# Minibinder designs against Ribonuclease P protein component

The target is Ribonuclease P protein component from a Gammaproteobacteria bacterium.

Target sequence: MLTGRFTRQQRLTQASDFQNVFANPCVKQGDASMLLLGKKNNQETARLGLAVAKKQLKLAVSRNRFKRLTRESFRQHLNVIKGFDIVVVARSGALRKTNQELLELLSKNWHILSKKCEN

Starting minibinder sequence: MSELEKIYEKKLEKIEDKSKDDDKALEVMSKKYDKSPNKKVAGLVMSAYIMFEDDEEEGVKLLAEEMEKFDEKEKEEVLKMLEDMIKELEE

Computed backbone of the complex, before any changes:
């Protein structure tokens, strides 16, 4: 669960927000590196929730790397994903990928989400 | 902690413990989620488990609090999904 003081416009921070995405998805996308679920929101903004559990990524540096890359990619794709609440779940396969590979995968997944959630 | 919360905790612990590979339980859970006709139930189970992997008390709390809002059929479906997870991971 992510912690800290919130930029609510861009973060899903409460357990109920997290569960709401899972109960009402327009898309579920992923592979061995990550799992993404998304739903439409009623806003002009995108919101991101991160689930980066110790069981998946045991080293703090690995968890922080995943969070940083995901937030960076999210920020760079706001025009593609605005209007969606998105949860990204880290999976252990991310350990075997370079930063560039993860950024490419994230970029691909944002566009897939946008296309599948257009309707 | 209520008796129901202890039951939920034990089931989530079994699922996590039977996942010898860190990713196996999440993989099985994701597949059951995809096949479920009722994402209200499957979504709660999946989100509670994902949260449980990071913070056991928060995962149990989410499951218990949302279950209180469910009708009896929905509660039975949650428990069935948890039991099905346990059985499948034993294979």
């Amino acid at each position: 669960m992510l912690t800290g003081r919130f930029t609510r416009q861009q973060r899903l921070t409460q357990a109920s927000d997290f569960q709401n995405v899972f109960a009402n998805p327009c898309v579920k996308q992923g592979d061995a590196s990550m799992l993404l679920l998304g739903k439409k929101n009623n806003q002009e903004t995108a919101r991101l929730g991160l689930a980066v559990a110790k069981k998946q990524l045991k080293l703090a540096v690995s968890r922080n790397r995943f969070k940083r890359l995901t937030r960076e990619s999210f920020r760079q794709h706001l025009n593609v994903i605005k209007g969606f609440d998105i949860v990204v779940v880290a999976r252990s396969g991310a350990l075997r990928k370079t930063n560039q590979e993860l950024l490419e995968l994230l970029s691909k997944n944002w566009h897939i989400l946008s296309k599948k959630c257009e309707n | 902690m209520s008796e129901l919360e202890k039951i939920y905790e034990k089931k989530l612990e079994k699922i996590e413990d039977k996942s010898k590979d860190d990713d196996k339980a999440l993989e099985v859970m994701s597949k059951k989620y995809d096949k479920s006709p009722n994402k209200k139930v499957a979504g709660l189970v999946m989100s509670a488990y994902i949260m449980f992997e990071d913070d056991e008390e928060e995962g149990v709390k989410l499951l218990a609090e949302e279950m209180e809002k469910f009708d009896e059929k929905e509660k039975e479906e949650v428990l069935k999904m948890l039991e099905d997870m346990i059985k499948e991971l034993e294979e």

All structures here are generated by a model, and the effects on binding are predicted by scoring those interfaces, not measured.

## The surface around target Phe22

The first design makes two swaps in the binder, Y33Q and I50Q, and is predicted to bind far worse than the start. Tyr33, on helix 2, hydrogen-bonds to the backbone of target Phe22 and rests against Phe22, Lys28 and Leu37. Ile50, on helix 3, meets target Phe18, Phe22 and Val89. With both changed, no reliable complex emerges. Polar glutamines probably suit this oily surface poorly, though their separate effects are unknown.

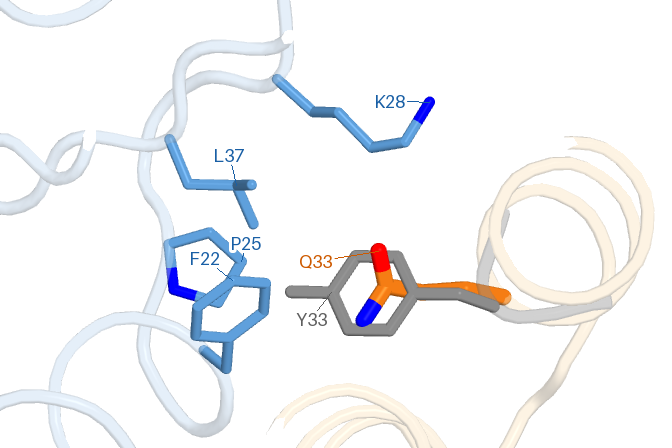
Y33Q overlaid on the earlier pose beside target Phe22, Pro25, Lys28 and Leu37, with the old side chain gray, the new one orange and target residues blue. Each close-up shows one of several predicted models, with close polar atoms joined by dashes; the discussion ignores those that don't recur across predictions.

L44E with S47V, both on helix 3, is predicted to be harmful. Glu44 keeps the leucine's contact with target Gln19 and adds a hydrogen bond, while Val47 touches target Phe18, Gln19 and Phe22 as the serine does. Farther away, binder Asp22 loses contacts with target Lys55, Gln56 and Lys58. The local contacts do not explain the result, and the starting design stays.

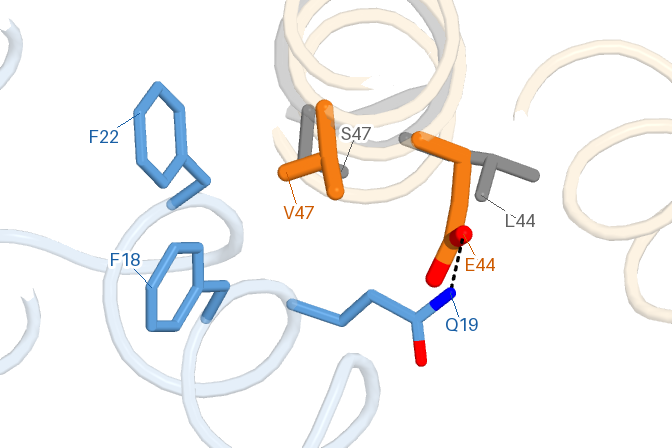
L44E and S47V near target Phe18, Gln19 and Phe22.

## Target Arg91 and the neighboring loops

E27D, on helix 2, is predicted to bind better. The shorter acid keeps the salt bridge to target Arg91. Binder Ser19 and Asp22 gain backbone hydrogen bonds with target Lys55, although Asp22 gives up earlier contacts with Lys55, Gln56 and Lys58. Aspartate may hold the same charge pair with less flexibility and let the nearby loop settle differently. This becomes the best design so far.

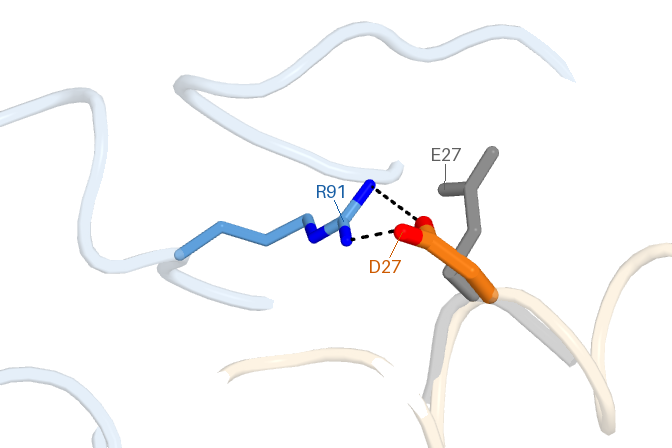
E27D beside target Arg91.

Combining K20Y with the reversal D27E is predicted to be very harmful. Lys20, in the loop after helix 1, only grazes target Lys55, and tyrosine finds no lasting partner there. Glu27 now scarcely reaches target Arg91, and binder Asp22 loses its backbone hydrogen bond with Lys55. Undoing the earlier gain probably accounts for part of the drop, and the tyrosine may add to it.

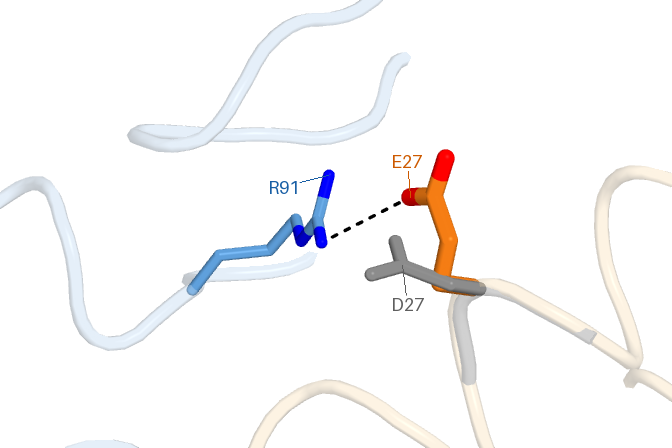
D27E beside target Arg91.

A design carrying K20W and I50M is predicted to bind much worse than the best design so far. The model cannot place it with confidence, so there are no new contacts to read. A bulky ring may disturb the loop at position 20, or flexible methionine may fit target Phe22 and Val89 less snugly than branched Ile50.

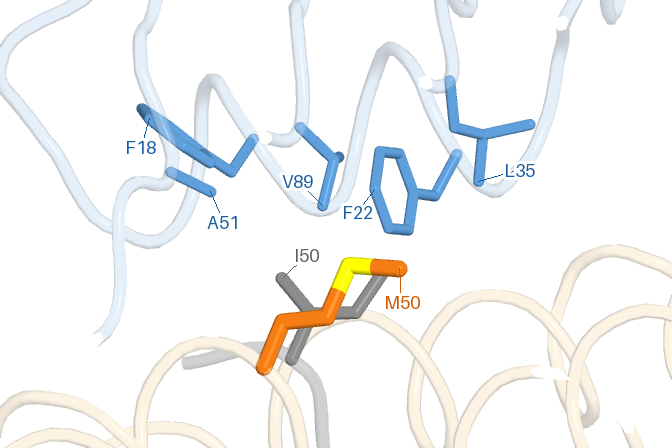
I50M among target Phe18, Phe22, Leu35, Ala51 and Val89.

For D23E with D34S, both on helix 2, the prediction is far worse binding. Asp23 forms a salt bridge with target Arg91 and a hydrogen bond with Gln56, while Asp34 lies against target Lys28 and pairs with its charge. The swaps lengthen one acid and remove the other, and the binding mode becomes uncertain. Either altered reach or lost charge could be responsible.

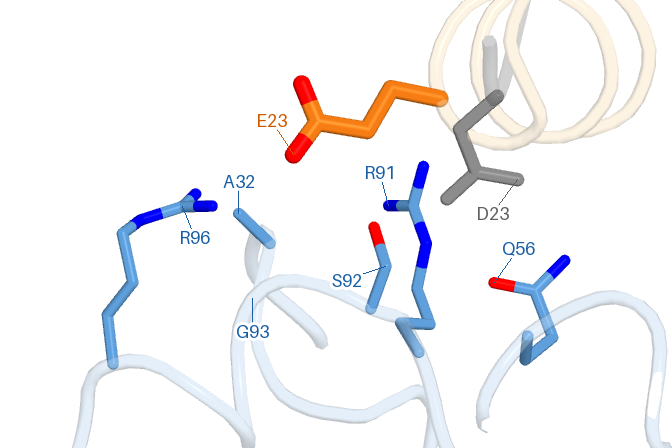
D23E overlaid on the earlier pose near target Gln56, Arg91, Ser92 and Arg96.

## From target Lys28 to the strand at Ala53

D34L together with D54E is predicted to be strongly harmful. Leucine cannot replace the salt bridge from Asp34 to target Lys28, and glutamate lengthens the acid that helix 3 sets against target Ala53. No dependable pose results. Both designs that remove Asp34 fare badly, which suggests its charge matters, but each includes a second swap.

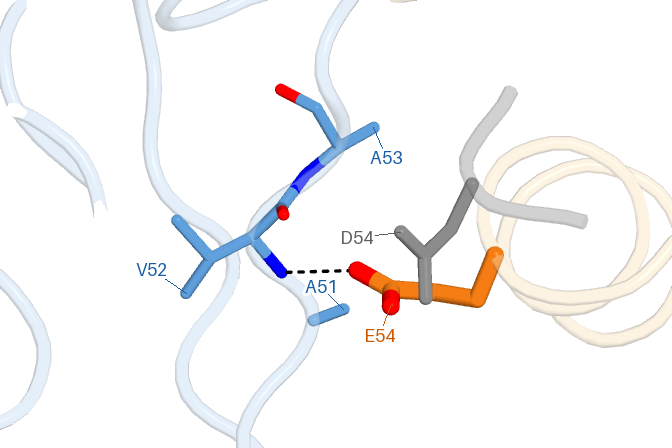
D54E beside target Ala51, Val52 and Ala53.

On its own, Y33F is predicted to bind worse. The ring still lies against target Lys28 and Leu37 and also touches Pro25, but it loses both the hydrogen bond to the Phe22 backbone and its packing with that residue. Since the swap removes only a hydroxyl, that group probably anchors the ring in place. Tyr33 stays.

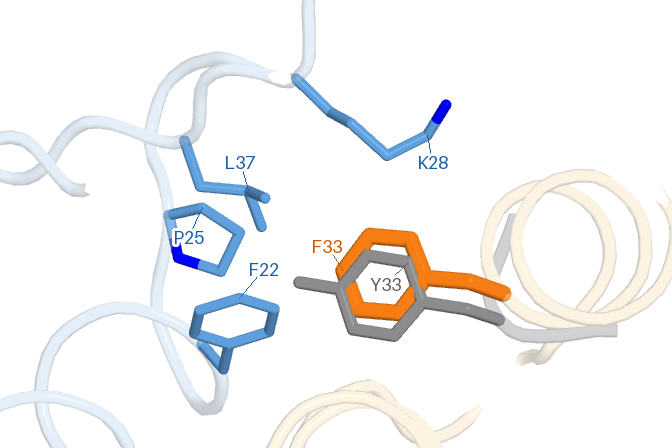
Y33F among target Phe22, Pro25, Lys28 and Leu37.

The pair D23K and I50D is predicted to do great harm to binding, and the model settles on no trustworthy complex. Lysine puts a positive charge where Asp23 pairs with target Arg91. Aspartate puts a negative one where Ile50 covers target Phe22 and Val89. Charge repulsion and the cost of burying an acid are both plausible causes.

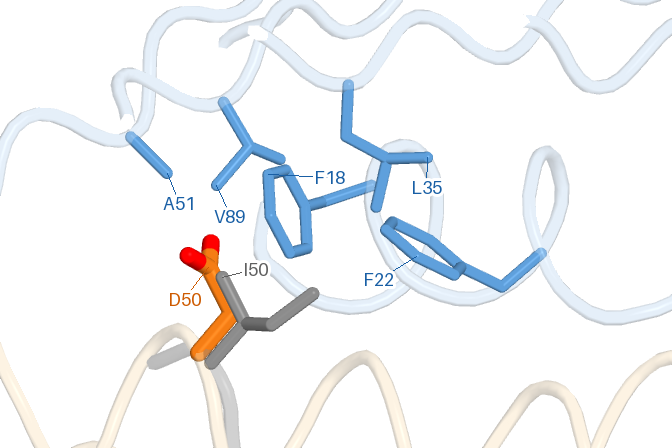
I50D overlaid on the earlier pose among target Phe18, Phe22, Leu35, Ala51 and Val89.

Swapping in E16I and D54M is predicted to be helpful. On helix 1, Ile16 leans on target Lys55 as the glutamate does. At position 54, methionine keeps the contact with target Ala53 and extends to Ala51, while binder Ser47 loses touch with target Phe18. A long nonpolar side chain plausibly suits these small alanines better than an acid, though the gain belongs to the pair. Both swaps join Asp27 in the best design so far.

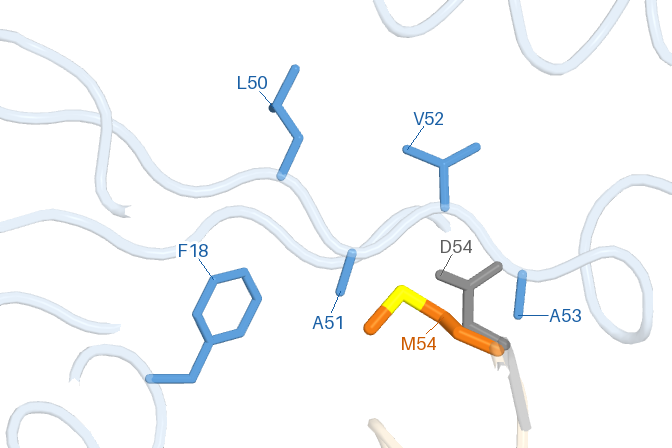
D54M beside target Phe18, Leu50, Ala51, Val52 and Ala53.

With I16E and M54E, the binder is predicted to bind worse. Glu16 still rests against target Lys55. Glu54 touches target Val52 and Ala53 but misses Ala51. Glutamate is nearly as long as methionine, so length alone seems insufficient, although the reversal at position 16 may contribute.

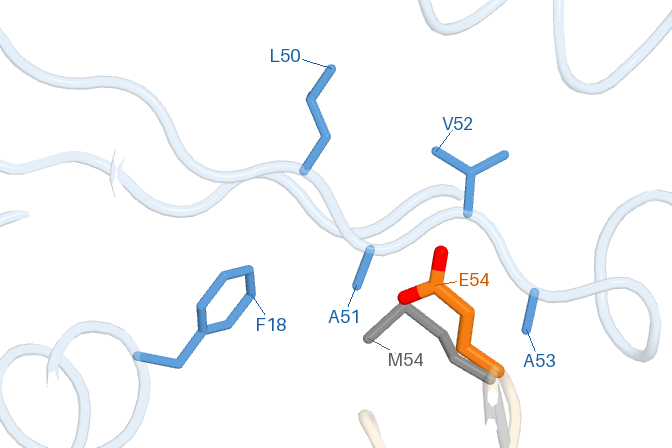
M54E beside target Phe18, Leu50, Ala51, Val52 and Ala53.

M54N alone is predicted to be harmful. Asparagine only brushes target Val52 and Ala53, where methionine sits against Ala51 and Ala53. Binder Ser47 and Leu62 also lose their packing with target Gln19. Because Ile16 is unchanged, this design shows that position 54 matters in its own right, probably through nonpolar reach. Met54 is kept.

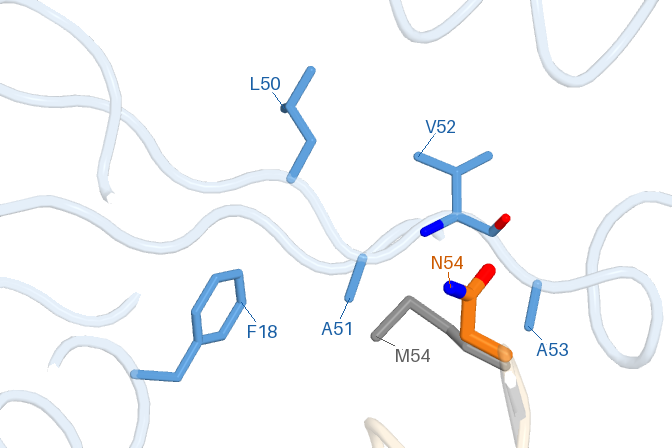
M54N beside target Phe18, Leu50, Ala51, Val52 and Ala53.

## Helix 2 opposite target Arg91

The single swap L26N is predicted to bind far worse. Leu26 lies along target Arg91, whereas asparagine leaves it and makes only faint contact with target Gln56. Leucine may shelter the neighboring salt bridges or support helix 2, since asparagine is both more polar and a poorer helix former. The small change in contacts does not by itself explain so large a drop.

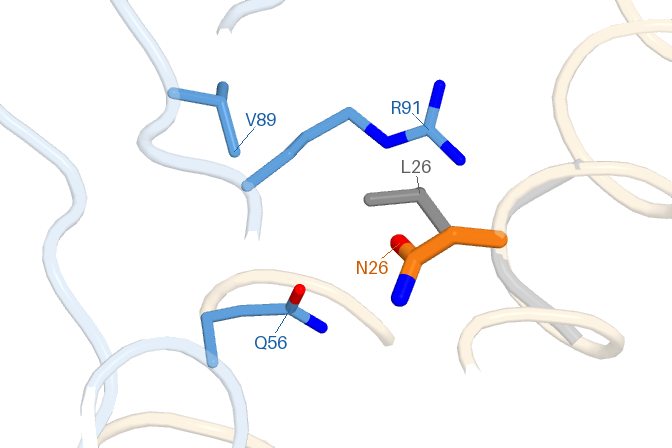
L26N near target Gln56, Val89 and Arg91.

Making D23H and S30Q together is predicted to be very harmful. His23 touches and hydrogen-bonds to target Ser92, giving up the aspartate's links to Arg91 and Gln56. Gln30 keeps the serine's hydrogen bond to target Lys28 and adds contact with Leu35. New contacts also appear along helix 3, yet they do not compensate. The lost salt bridge is the likelier cause, though the pair does not isolate it.

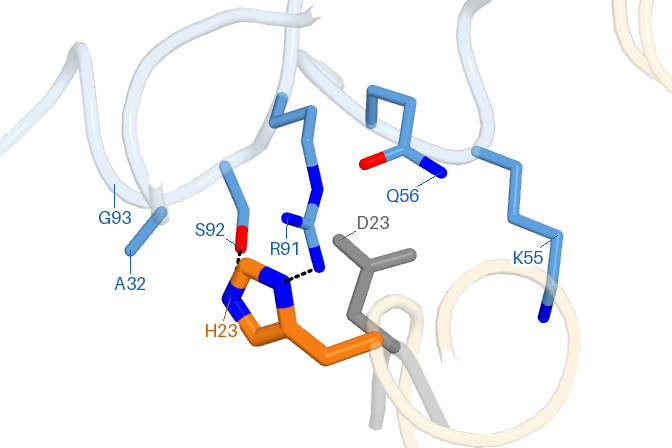
D23H near target Lys55, Gln56, Arg91 and Ser92.

D23L, with no other change, is predicted to bind much worse, and the binder has no convincing placement. Leucine can provide neither the salt bridge to target Arg91 nor the hydrogen bond to Gln56. Taken with the paired designs bearing glutamate, lysine and histidine, this suggests that the site wants both the charge and the short reach of aspartate.

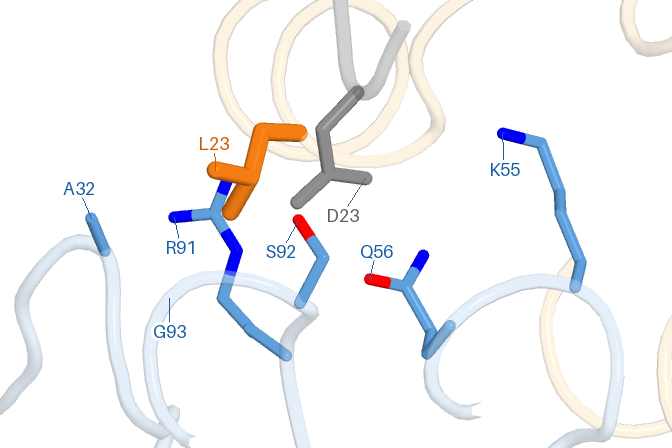
D23L overlaid on the earlier pose near target Lys55, Gln56, Arg91 and Ser92.

## Helix 3 and the target's nonpolar face

Trimming the binder with I50A is predicted to be severely harmful, and again no reliable complex forms. Alanine is nonpolar but probably too small to fill the space against target Phe22 and Val89. Designs with glutamine, methionine or aspartate here also fare badly, each alongside another swap, so the size and branched shape of isoleucine may matter as much as its oiliness.

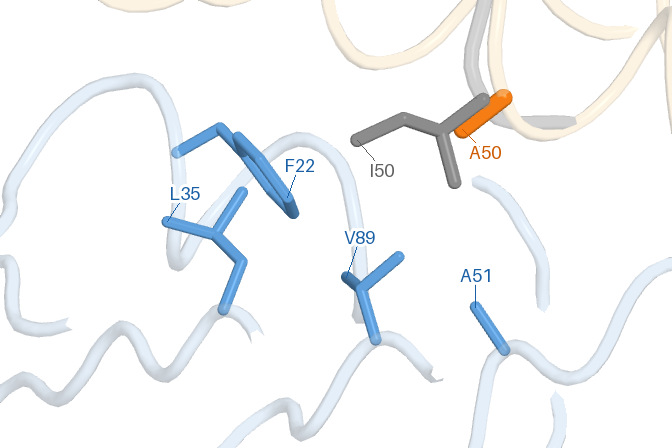
I50A overlaid on the earlier pose among target Phe22, Leu35, Ala51 and Val89.

M46F with M51V is predicted to bind better. Phe46 keeps the methionine's contact with target Phe22 and also reaches Leu35. The smaller Val51 stays against target Ala15 but leaves Phe18, which binder Met54 now touches. The ring may cover the nonpolar surface more fully while valine makes room for Met54, but neither swap is tested alone. Binder Leu26 loses its contact with target Arg91, so that contact itself appears dispensable. Both swaps carry into the best design so far.

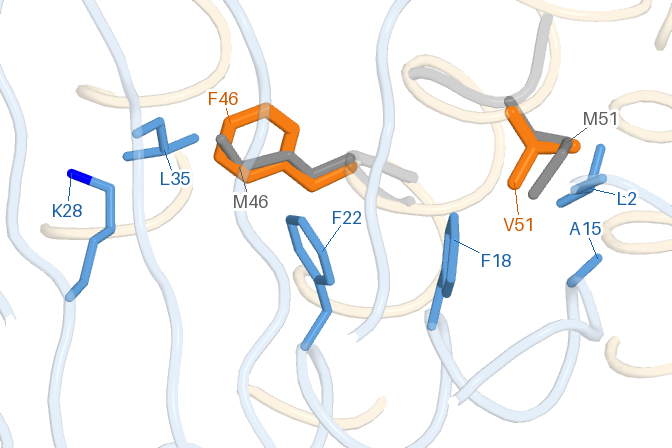
M46F and M51V near target Ala15, Phe18, Phe22 and Leu35.

E53S is predicted to be harmless, with binding about unchanged. Glu53 lies against target Lys55 and hydrogen-bonds to Gln56, while serine merely skims target Ala53. Binder Ile16 also loses contact with Lys55, and Leu26 gains one with target Val89. The glutamate's contacts may contribute little, or the rearrangement may offset their loss. With no gain, Glu53 stays.

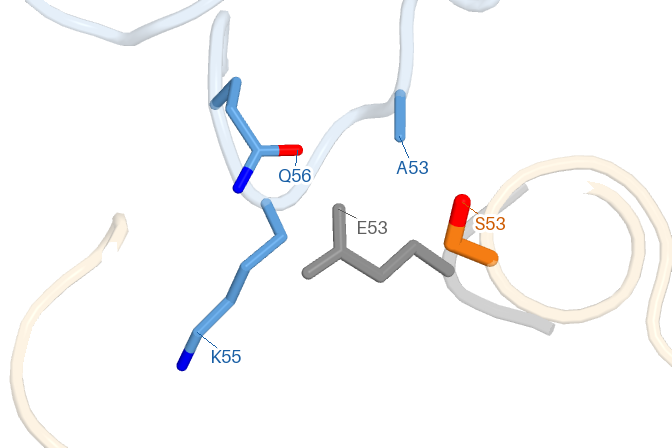
E53S near target Ala53, Lys55 and Gln56.

## The interface as a whole

The best design overall carries E16I, E27D, M46F, M51V and D54M. It is predicted to bind far better than the start, with a confidently modelled interface.

Final minibinder sequence: MSELEKIYEKKLEKIIDKSKDDDKALDVMSKKYDKSPNKKVAGLVFSAYIVFEMDEEEGVKLLAEEMEKFDEKEKEEVLKMLEDMIKELEE

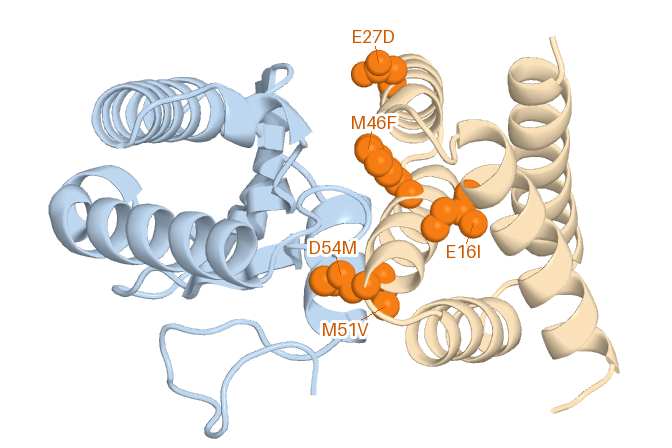
The whole final complex, with the target pale blue, the binder pale orange and side chains that differ from the start as orange spheres.

The predictions favor a nonpolar center with well-placed polar groups around it. On helix 3, binder Ile50 supplies branched bulk against target Phe22 and Val89, and Met54 provides a long nonpolar side chain for target Phe18, Ala51 and Ala53. Phe46, against target Phe22 and Leu35, and Val51, against Ala15, are favored as a pair. Ile16, beside target Lys55, is supported only in combination with Met54.

On helix 2, the predictions favor short acids at positions 23 and 27 for target Arg91, with leucine kept at 26. Position 33 does best with tyrosine, whose hydroxyl reaches the backbone of target Phe22. An acid at 34 appears to suit target Lys28, though that evidence comes only from paired swaps. Position 53 tolerates serine as well as glutamate.

The changes to avoid, by these predictions, are shrinking Ile50 or making it polar, putting polar side chains at 26 or 54, replacing Asp23 and removing the Tyr33 hydroxyl. Aromatic rings at loop position 20 also warrant caution, although they are seen only alongside other swaps.